The starting design was a 63-residue minibinder with no dependable predicted position on its target, BtuD, the ATP-binding protein of the vitamin B12 ABC transporter from Vibrio. All structures and binding outcomes described here were computed, and none has experimental support.

Target sequence: MITVKDLAVDHRLLPCSFHIDAGEVLHLLGPNGSGKSTLIAALAGDISYQGKIKMGGKLLNETTLIEQAELRSYLQQSGRPTFNVPVFKYLQVSVPKWVNQASDVFTAVFTHLTEQFELKDKLHKPISHLSGGEWQRVRIVATCLQIWPEYNPHAKFVLFDEPAAALDIRFDSKFHQLAKHLADMGLTVIIANHDLNRSLHHADRVMLLSNGVLKYSGLPSEALTEERVKEVYQTSVVLHDLGKNRLFVFD

Starting binder sequence: MTKIAGYKFSDKETEEFLDFLVENGYSFSMVQIILAVMQNESLEEHKEEVEKVIEEFLESKKK

Predicted structure:
């Protein structure tokens, strides 16, 4: 469980309070500049903040970098890599040192993730030679390897800042299946996302931000209404009922 | 060319540095700090620690 009270960051994020249960997928939504990346960076412990963030009853600002790296991983919204090593090396160094990478448990997880994201034939390629989509898939796998619950007993949550932005439809779908699986294993999964329709189908809860303010939060069906989406995104939108699913259509 | 805490590394040197970290038993916290610095971000409060690790690496190469 994550508990947040009066969390604020300069002028970029005004005081907000909320909690997130373990085993849930939370989506952060809002236009560019709304505060999504600021909020997720604060939850990751990556930037200074005012207010309090508690994780399992422990204040985030009282945790060491070691403790944070075992508790959570964080996929930042970033561009191309600034250094160059083979993919397998990048993945290897993303795993906590105390993990036995020769173990059957780790090997099974590594094989599963690299197969799901079609990275096995890329392991010896330099990361600088990857396409944007390939690099994003490597980053997603590395982020998951750091905190995979089957070998990391400390893992509590994982944060993804727009992870699907560089992914085609097939890998976007696999990512959301992965996010659900991580939550089913007991992690709190937090995703900053720009696609409202993905959140209708994949989020357990949503938070809708505008101009640094947490405007609405709750179940997707309750928080994401035509009126609220129109207000926050400043554009025409219609919410259609398509039987099993609902869909926002933008002009 | 990778810039780590003010030092410039070739691609080969970067791979050698990562191998050095793994093989020489550096703590997980130090590896994570170094990765954060390598990703283009300066963690000013840890710059001195990273510099010491780099100097140890460079000394190990003189063998």
């Amino acid at each position: 469980m994550i508990t947040v009270k009066d969390l604020a960051v300069d002028h970029r994020l005004l005081p907000c309070s909320f909690h997130i249960d373990a085993g849930e997928v939370l989506h952060l939504l809002g236009p560019n500049g709304s505060g999504k990346s600021t909020l997720i960076a604060a939850l990751a412990g990556d930037i200074s903040y005012q207010g309090k963030i508690k994780m399992g009853g422990k204040l985030l600002n009282e945790t060491t970098l070691i403790e944070q790296a075992e508790l959570r991983s964080y996929l930042q919204q970033s561009g191309r890599p600034t250094f160059n090593v083979p993919v397998f090396k990048y993945l290897q160094v993303s795993v906590p040192k105390w993990v036995n990478q020769a173990s059957d448990v780790f090997t099974a997880v590594f094989t599963h993730l690299t197969e799901q994201f079609e990275l096995k034939d890329k392991l010896h390629k330099p990361i600088s030679h990857l396409s944007g989509g390939e690099w994003q898939r490597v980053r997603i796998v590395a982020t998951c390897l750091q905190i995979w619950p089957e070998y990391n007993p400390h893992a509590k949550f994982v944060l993804f800042d727009e992870p699907a932005a560089a992914l085609d439809i097939r890998f976007d779908s696999k990512f959301h299946q992965l996010a659900k699986h991580l939550a089913d294993m007991g992690l709190t999964v937090i995703i900053a996302n720009h696609d409202l329709n993905r959140s209708l189908h994949h989020a357990d809860r949503v938070m809708l931000l505008s101009n640094g303010v947490l405007k609405y939060s709750g179940l997707p069906s309750e928080a994401l209404t035509e009126e609220r989406v129109k207000e926050v995104y400043q554009t025409s939108v219609v919410l259609h009922d398509l039987g099993k699913n609902r869909l926002f259509v933008f002009d | 060319m990778t810039k780590i805490a003010g030092y410039k590394f070739s691609d080969k040197e970067t791979e050698e540095f990562l191998d050095f970290l793994v093989e020489n038993g550096y703590s997980f916290s130090m590896v994570q700090i170094i990765l954060a610095v390598m990703q283009n971000e300066s963690l000013e409060e840890h710059k001195e620690e990273v510099e010491k690790v780099i100097e140890e690496f460079l000394e190990s190469k003189k063998k």

In round 1, what D19N+G25W+Q39F produced was weaker predicted binding than the starting design. The mutations removed a charge from the binder's first helix and put aromatic rings in the following loop and second helix. Neither design docked reliably, so contacts could not explain the decline.

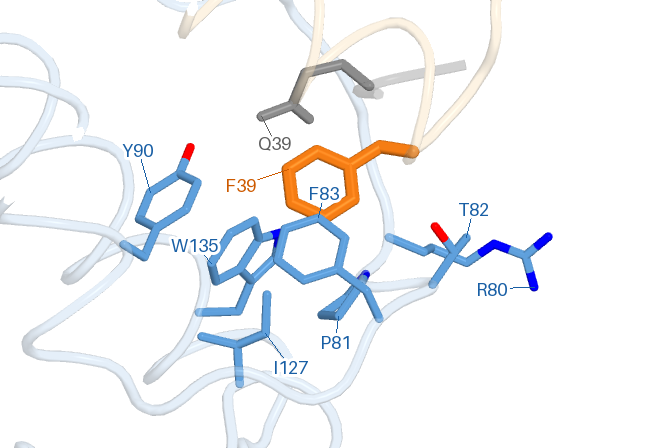
Q39F near target Thr82, Phe83 and Tyr90, with the old side chain in gray, the new one in orange and target residues in blue. Throughout, dashed lines are the polar contacts of just the one model drawn; the text goes by what most predictions agree on, which may be fewer bonds.

With the starting design still the baseline, Q39E lowered predicted affinity in round 2. An amide became a negatively charged group of similar size, but the binder's position remained too uncertain to suggest a cause.

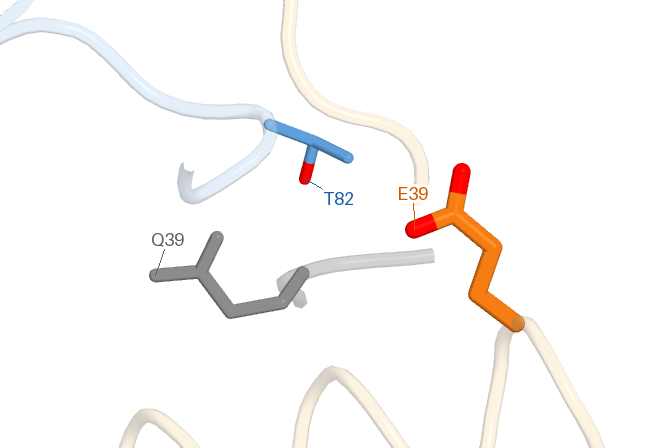
Q39E beside target Thr82, with the old binder laid onto the new pose.

When H46Y was made in round 3, modelled binding went down. A larger aromatic side chain in this binder loop still gave no settled interface to interpret, and the starting design remained the current lead.

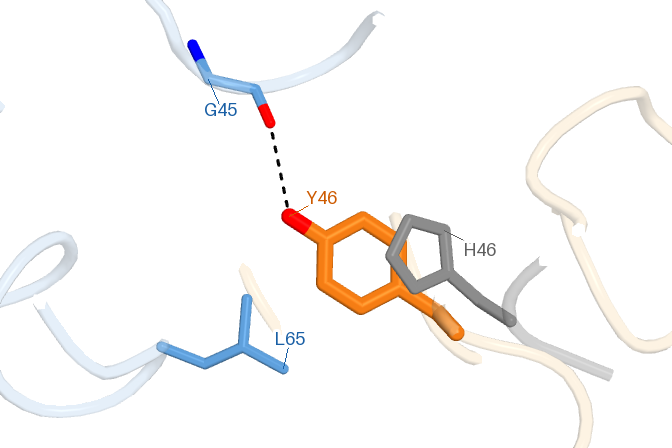
H46Y near target Gly45 and Leu65, with the old binder laid onto the new pose.

Round 4 introduced N24G+E41R+E55R. Relative to the current lead, predicted affinity was greatly raised, and a well-defined complex emerged. Binder Arg41 formed a salt bridge with target Asp46, which the former glutamate might have repelled, and lay against target Gln76, hydrogen-bonding to it. Binder Gly24 made a backbone hydrogen bond to target Lys97, perhaps helped by glycine's freedom to adopt unusual turn conformations. Binder Arg55, in the third helix, had no persistent contact with the target. The separate contributions were unknown, and all three mutations were carried forward.

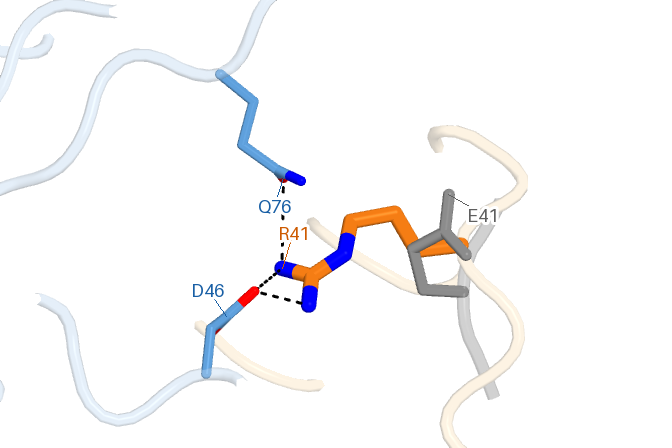
E41R with target Asp46 and Gln76.

What L18Y+D19W+L21K produced in round 5 was far weaker predicted binding. In the current lead, binder Leu18 rested against target Val85, Lys89 and Val93, binder Asp19 formed a salt bridge with that lysine, and binder Leu21 made a backbone hydrogen bond to target Lys97. The variant no longer docked reliably. Tryptophan could not preserve the charge pair, and the new rings may have crowded the first helix against the target.

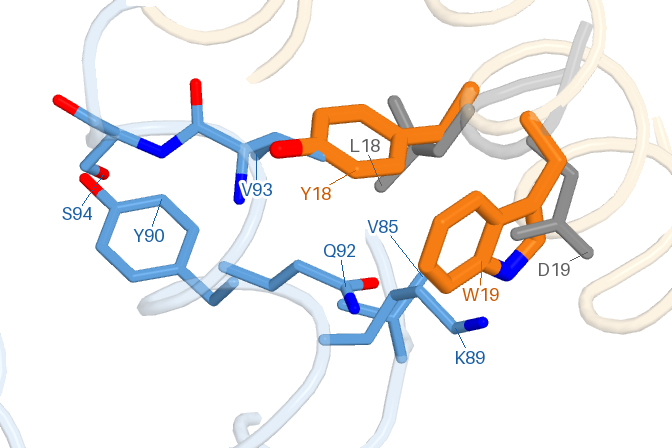
L18Y+D19W near target Val85, Lys89 and Val93, with the variant laid onto the earlier design's pose.

Against the current lead, F28V sharply lowered computed affinity in round 6. Binder Phe28, in the second helix, had nestled among target Ala69, Ser94, Val95, Pro96, Lys97 and Gln146. With valine there, the model lost its defined binding arrangement. Valine is hydrophobic too, but was probably too small to fill the space occupied by the ring.

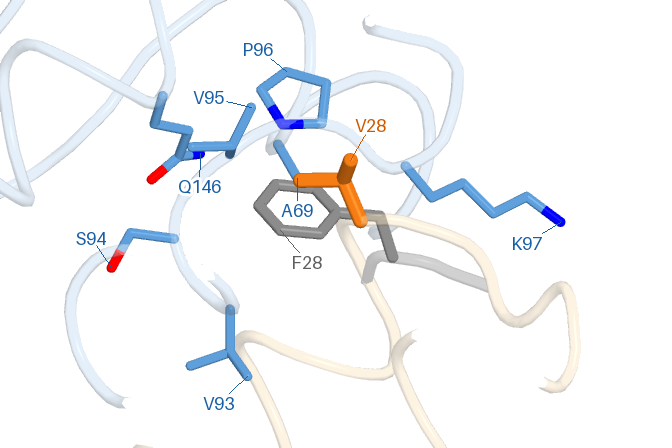
F28V among target Ala69, Ser94, Val95, Pro96, Lys97 and Gln146.

When V22F+Y26F+L35Y was made in round 7, predicted binding fell steeply. Binder Val22 and Leu35 had both leaned on target Val93, while binder Val22 and Tyr26 made backbone hydrogen bonds to target Lys97. No trustworthy complex remained. Aromatic rings may have been too bulky around target Val93, although the loss of the tyrosine hydroxyl could not be excluded as a cause.

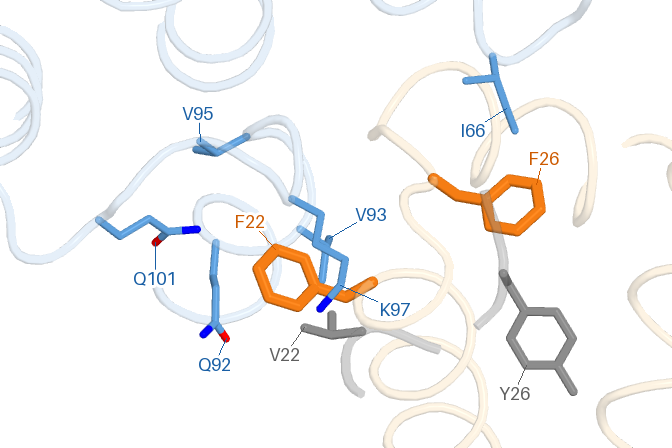
V22F+Y26F near target Ile66, Val93, Val95 and Lys97.

Round 8 tested F28E. Relative to the current lead, expected affinity was greatly lowered, and the binder's placement became uncertain. Glutamate put a charge where the phenyl ring had met nonpolar target residues such as Ala69, Val95 and Pro96. Together with the valine result, this suggested that the site needed both bulk and hydrophobicity.

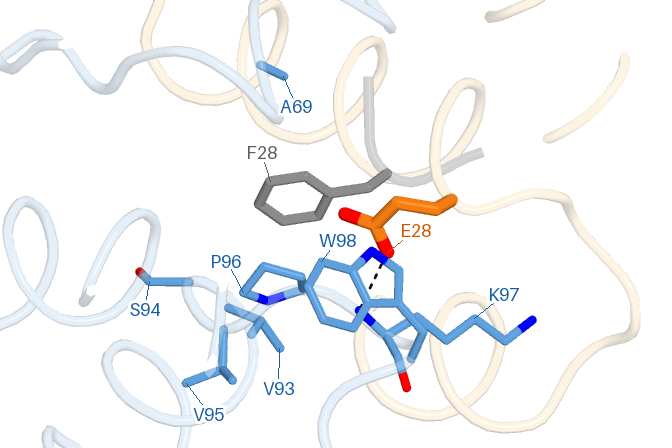
F28E among target Ala69, Val95, Pro96 and Lys97.

What Q39S produced in round 9 was much weaker modelled binding. Binder Gln39 had hydrogen-bonded to target Tyr90, whereas the serine variant found no clear position. Serine can also form hydrogen bonds, but its short side chain probably could not span the gap.

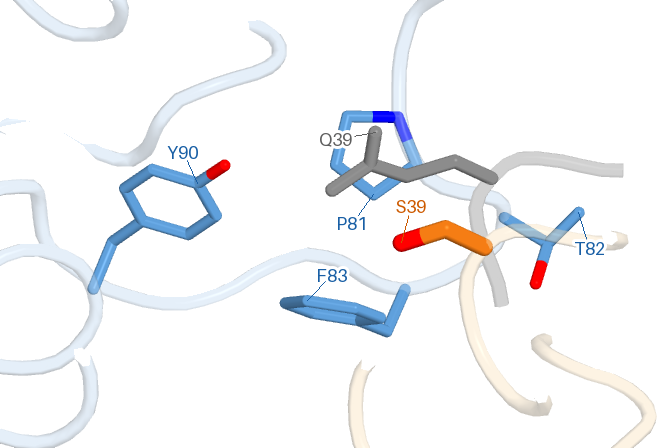
Q39S near target Thr82, Phe83 and Tyr90.

With the current lead as the baseline, E15D+D19E+R41S greatly reduced predicted affinity in round 10. Binder Glu15 had lain against target Val85 and Pro86, while binder Asp19 and Arg41 paired with target Lys89 and Asp46, respectively. The variant could not be placed with confidence. Losing the arginine's salt bridge was a plausible cause, but the two acidic swaps also altered side-chain reach despite conserving charge.

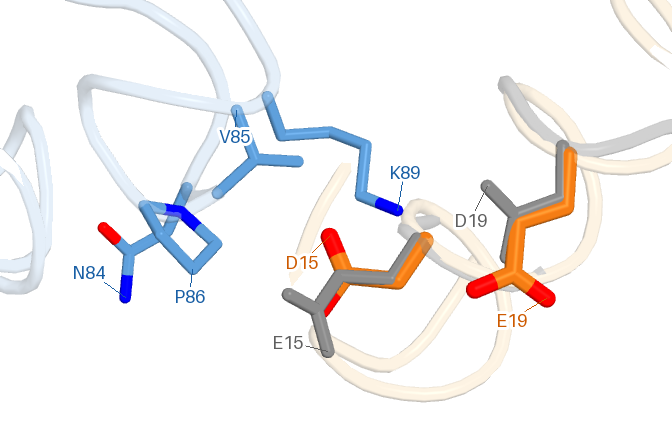
E15D+D19E near target Val85, Pro86 and Lys89, with the variant laid onto the earlier design's pose.

When L21D+F28Y+L35F was made in round 11, computed binding dropped sharply, and docking was again unreliable. The mutations placed a charge at binder position 21, whose backbone had bonded to target Lys97, added a hydroxyl to the ring beside target Ala69 and Pro96, and enlarged a side chain facing target Val93. Any of these could have disturbed the fit.

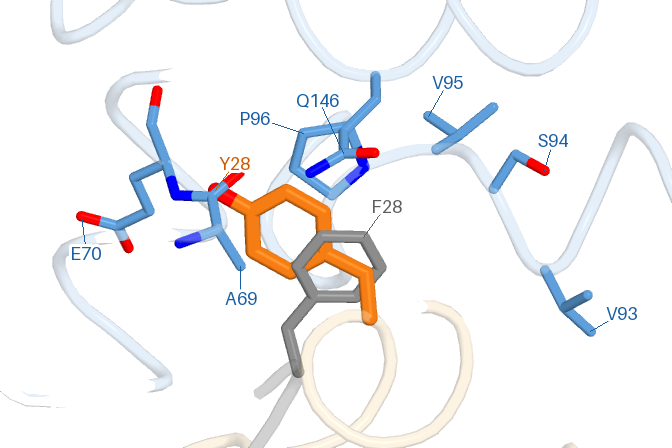
F28Y among target Ala69, Glu70, Pro96 and Gln146.

Round 12 introduced S29G. Relative to the current lead, predicted affinity was raised. Binder Ser29 had pressed against target Leu65 and Ile66, whereas glycine only grazed target Ile66 and Ala69. Farther along the second helix, binder Gln32 gained contact with target Ala69 and a hydrogen bond to the backbone of target Val93, and binder Gln39 settled against target Tyr90. Glycine usually destabilizes helices, but removing a side chain here may have let the helix seat more closely. S29G was kept.

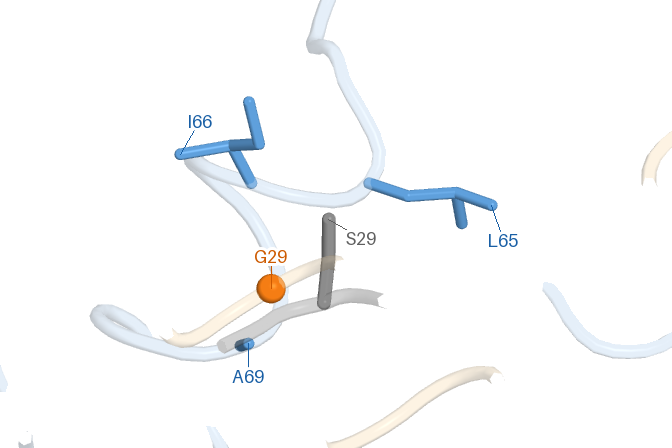
S29G beside target Leu65, Ile66 and Ala69.

What Q32M produced in round 13's successor is best read after round 13 itself, in which E15D+L35N+H46L gave far weaker predicted binding. Binder Glu15 had contacted target Val85, Pro86 and Lys89, binder Leu35 had lain against target Phe83 and Val93, and binder His46 had brushed target Leu65. The variant lacked a dependable position. Polar asparagine probably suited the hydrophobic patch poorly, though E15D, shared with round 10, was also a suspect.

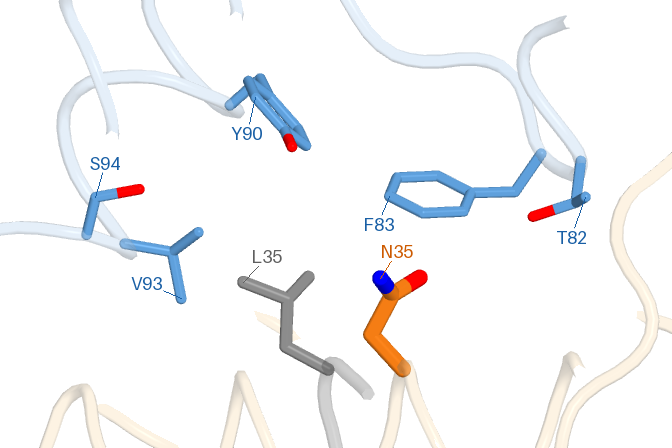
L35N near target Phe83, Tyr90 and Val93, with the variant laid onto the earlier design's pose.

Compared with the current lead, Q32M kept modelled affinity near baseline in round 14. Methionine retained the contact with target Ala69 and added contacts with target Ser94 and Gln146, but gave up the hydrogen bond to the backbone of target Val93. The extra packing apparently offset the lost bond, and binder Gln32 was retained.

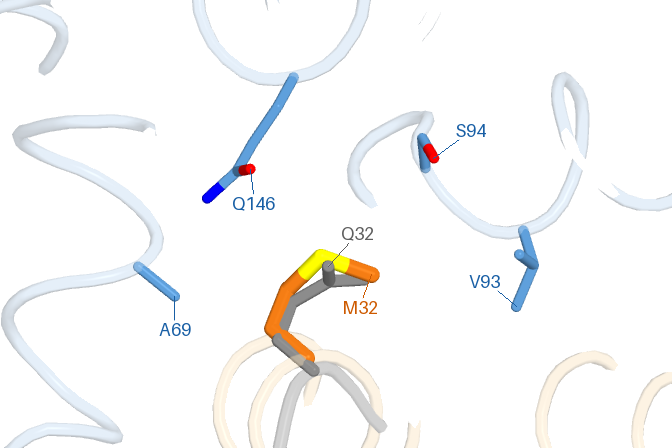
Q32M with target Ala69, Val93, Ser94 and Gln146.

When L18F was made in round 15, predicted binding stayed about level. Binder Leu18 touched target Val85 in the current lead, and phenylalanine also reached target Phe83, Lys89, Tyr90 and Val93. However, binder Thr14, Gln39 and Asn40 lost their packing against target Phe83, Tyr90 and Thr82, respectively. The local gain seemed to be paid for elsewhere, and the mutation was not adopted.

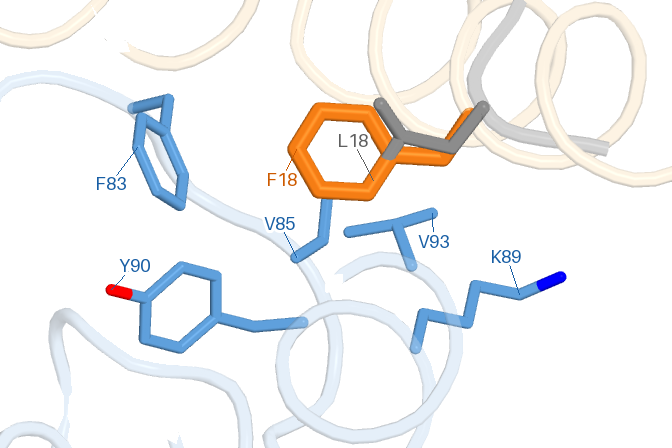
L18F among target Phe83, Val85, Lys89, Tyr90 and Val93.

Round 16 returned to Q39E. Relative to the current lead, computed affinity was essentially unchanged. Glutamate still lay against target Tyr90 and hydrogen-bonded to it, though the contact with target Phe83 disappeared. Unlike serine, it preserved glutamine's reach, which may have mattered more than charge in this complex. The mutation was not kept, but the contrast with round 2 showed how an outcome could depend on the surrounding sequence.

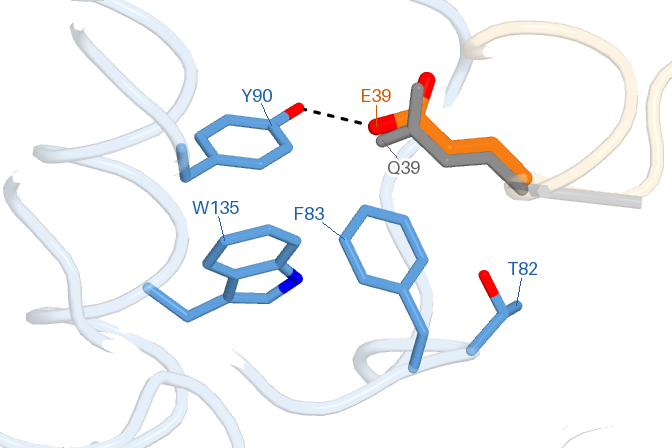
Q39E near target Thr82, Phe83, Tyr90 and Trp135.

What Q39E+L43F+H46Y produced in round 17 was tighter predicted binding. Binder Leu43 had made no lasting contact, but Phe43 lay against target Asp46 and Leu65. Binder Tyr46 engaged target Leu65 and Ile66, where histidine had only skimmed the leucine. Binder Glu39 kept the hydrogen bond to target Tyr90, while binder Asn40 lost contact with target Thr82. Since Q39E alone had been neutral, the gain probably came from one or both loop aromatics covering hydrophobic surface. H46Y had been unfavorable in round 3, so any benefit from it presumably required an established interface or its new neighbor. All three mutations were carried forward.

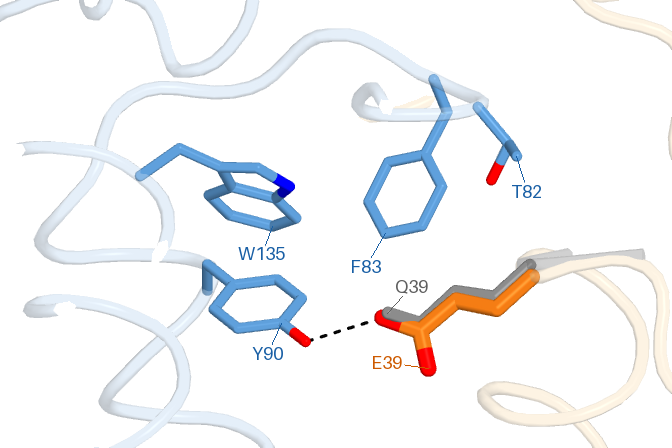
Q39E in the triple mutant, with target Thr82, Phe83, Tyr90 and Trp135.

With this current lead as the baseline, D11L+S27K+E39D lowered predicted affinity in round 18. Binder Leu11 still touched target Asn84 but lacked aspartate's hydrogen bond to it. The shorter binder Asp39 bonded to target Thr82 instead of Tyr90, and binder Leu35 lost contact with target Phe83. Binder Lys27 rested on target Ile66, which serine had only brushed, and binder Tyr46 gained a hydrogen bond to the backbone of target Leu65. These gains apparently did not cover the losses, and the mutations were discarded.

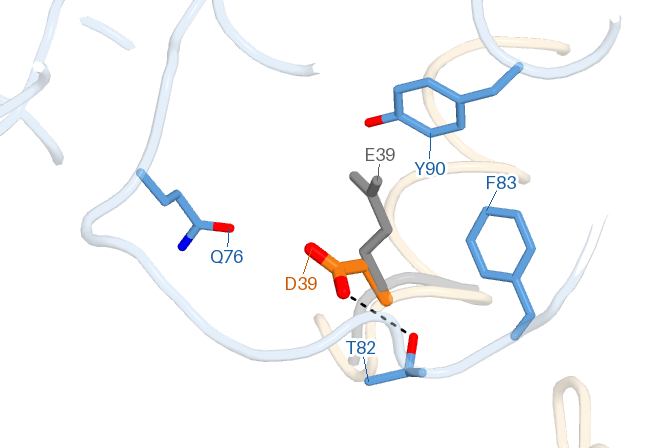
E39D near target Gln76, Thr82, Phe83 and Tyr90.

The best design overall came from round 17. It carried N24G+S29G+Q39E+E41R+L43F+H46Y+E55R, had a confidently modelled interface, and was predicted to bind far better than the starting design.

Final binder sequence: MTKIAGYKFSDKETEEFLDFLVEGGYSFGMVQIILAVMENRSFEEYKEEVEKVIREFLESKKK

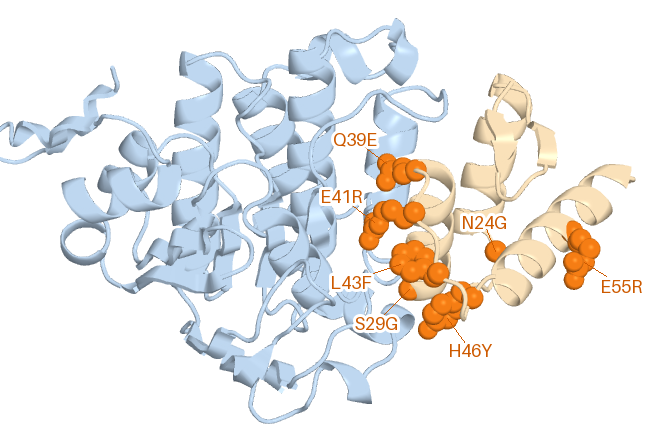
The whole final complex, with the target in pale blue, the binder in pale orange and side chains that differ from the start as orange spheres.

For this target, the predictions favored phenylalanine at binder position 28, set among target Ala69, Ser94 to Lys97 and Gln146, and a side chain at binder position 39 long enough to hydrogen-bond to target Tyr90, either glutamine or glutamate. Glycine was preferred to serine at binder position 29. Binder position 18 accepted leucine or phenylalanine, and position 32 glutamine or methionine.

Less directly, the combined mutations supported binder Arg41 and Asp19 opposite target Asp46 and Lys89, aliphatic binder Val22 and Leu35 against target Val93, and aromatics at binder positions 43 and 46 over target Leu65. The favored interface also kept binder Asp11 and Glu15 along target Asn84 to Pro86, with the backbone around binder Gly24 holding target Lys97. The predictions argued against a small or charged residue at binder position 28 and a short one at 39 and, more tentatively, against breaking the salt bridges, shortening binder Glu15, or placing polar or bulky side chains at binder position 35.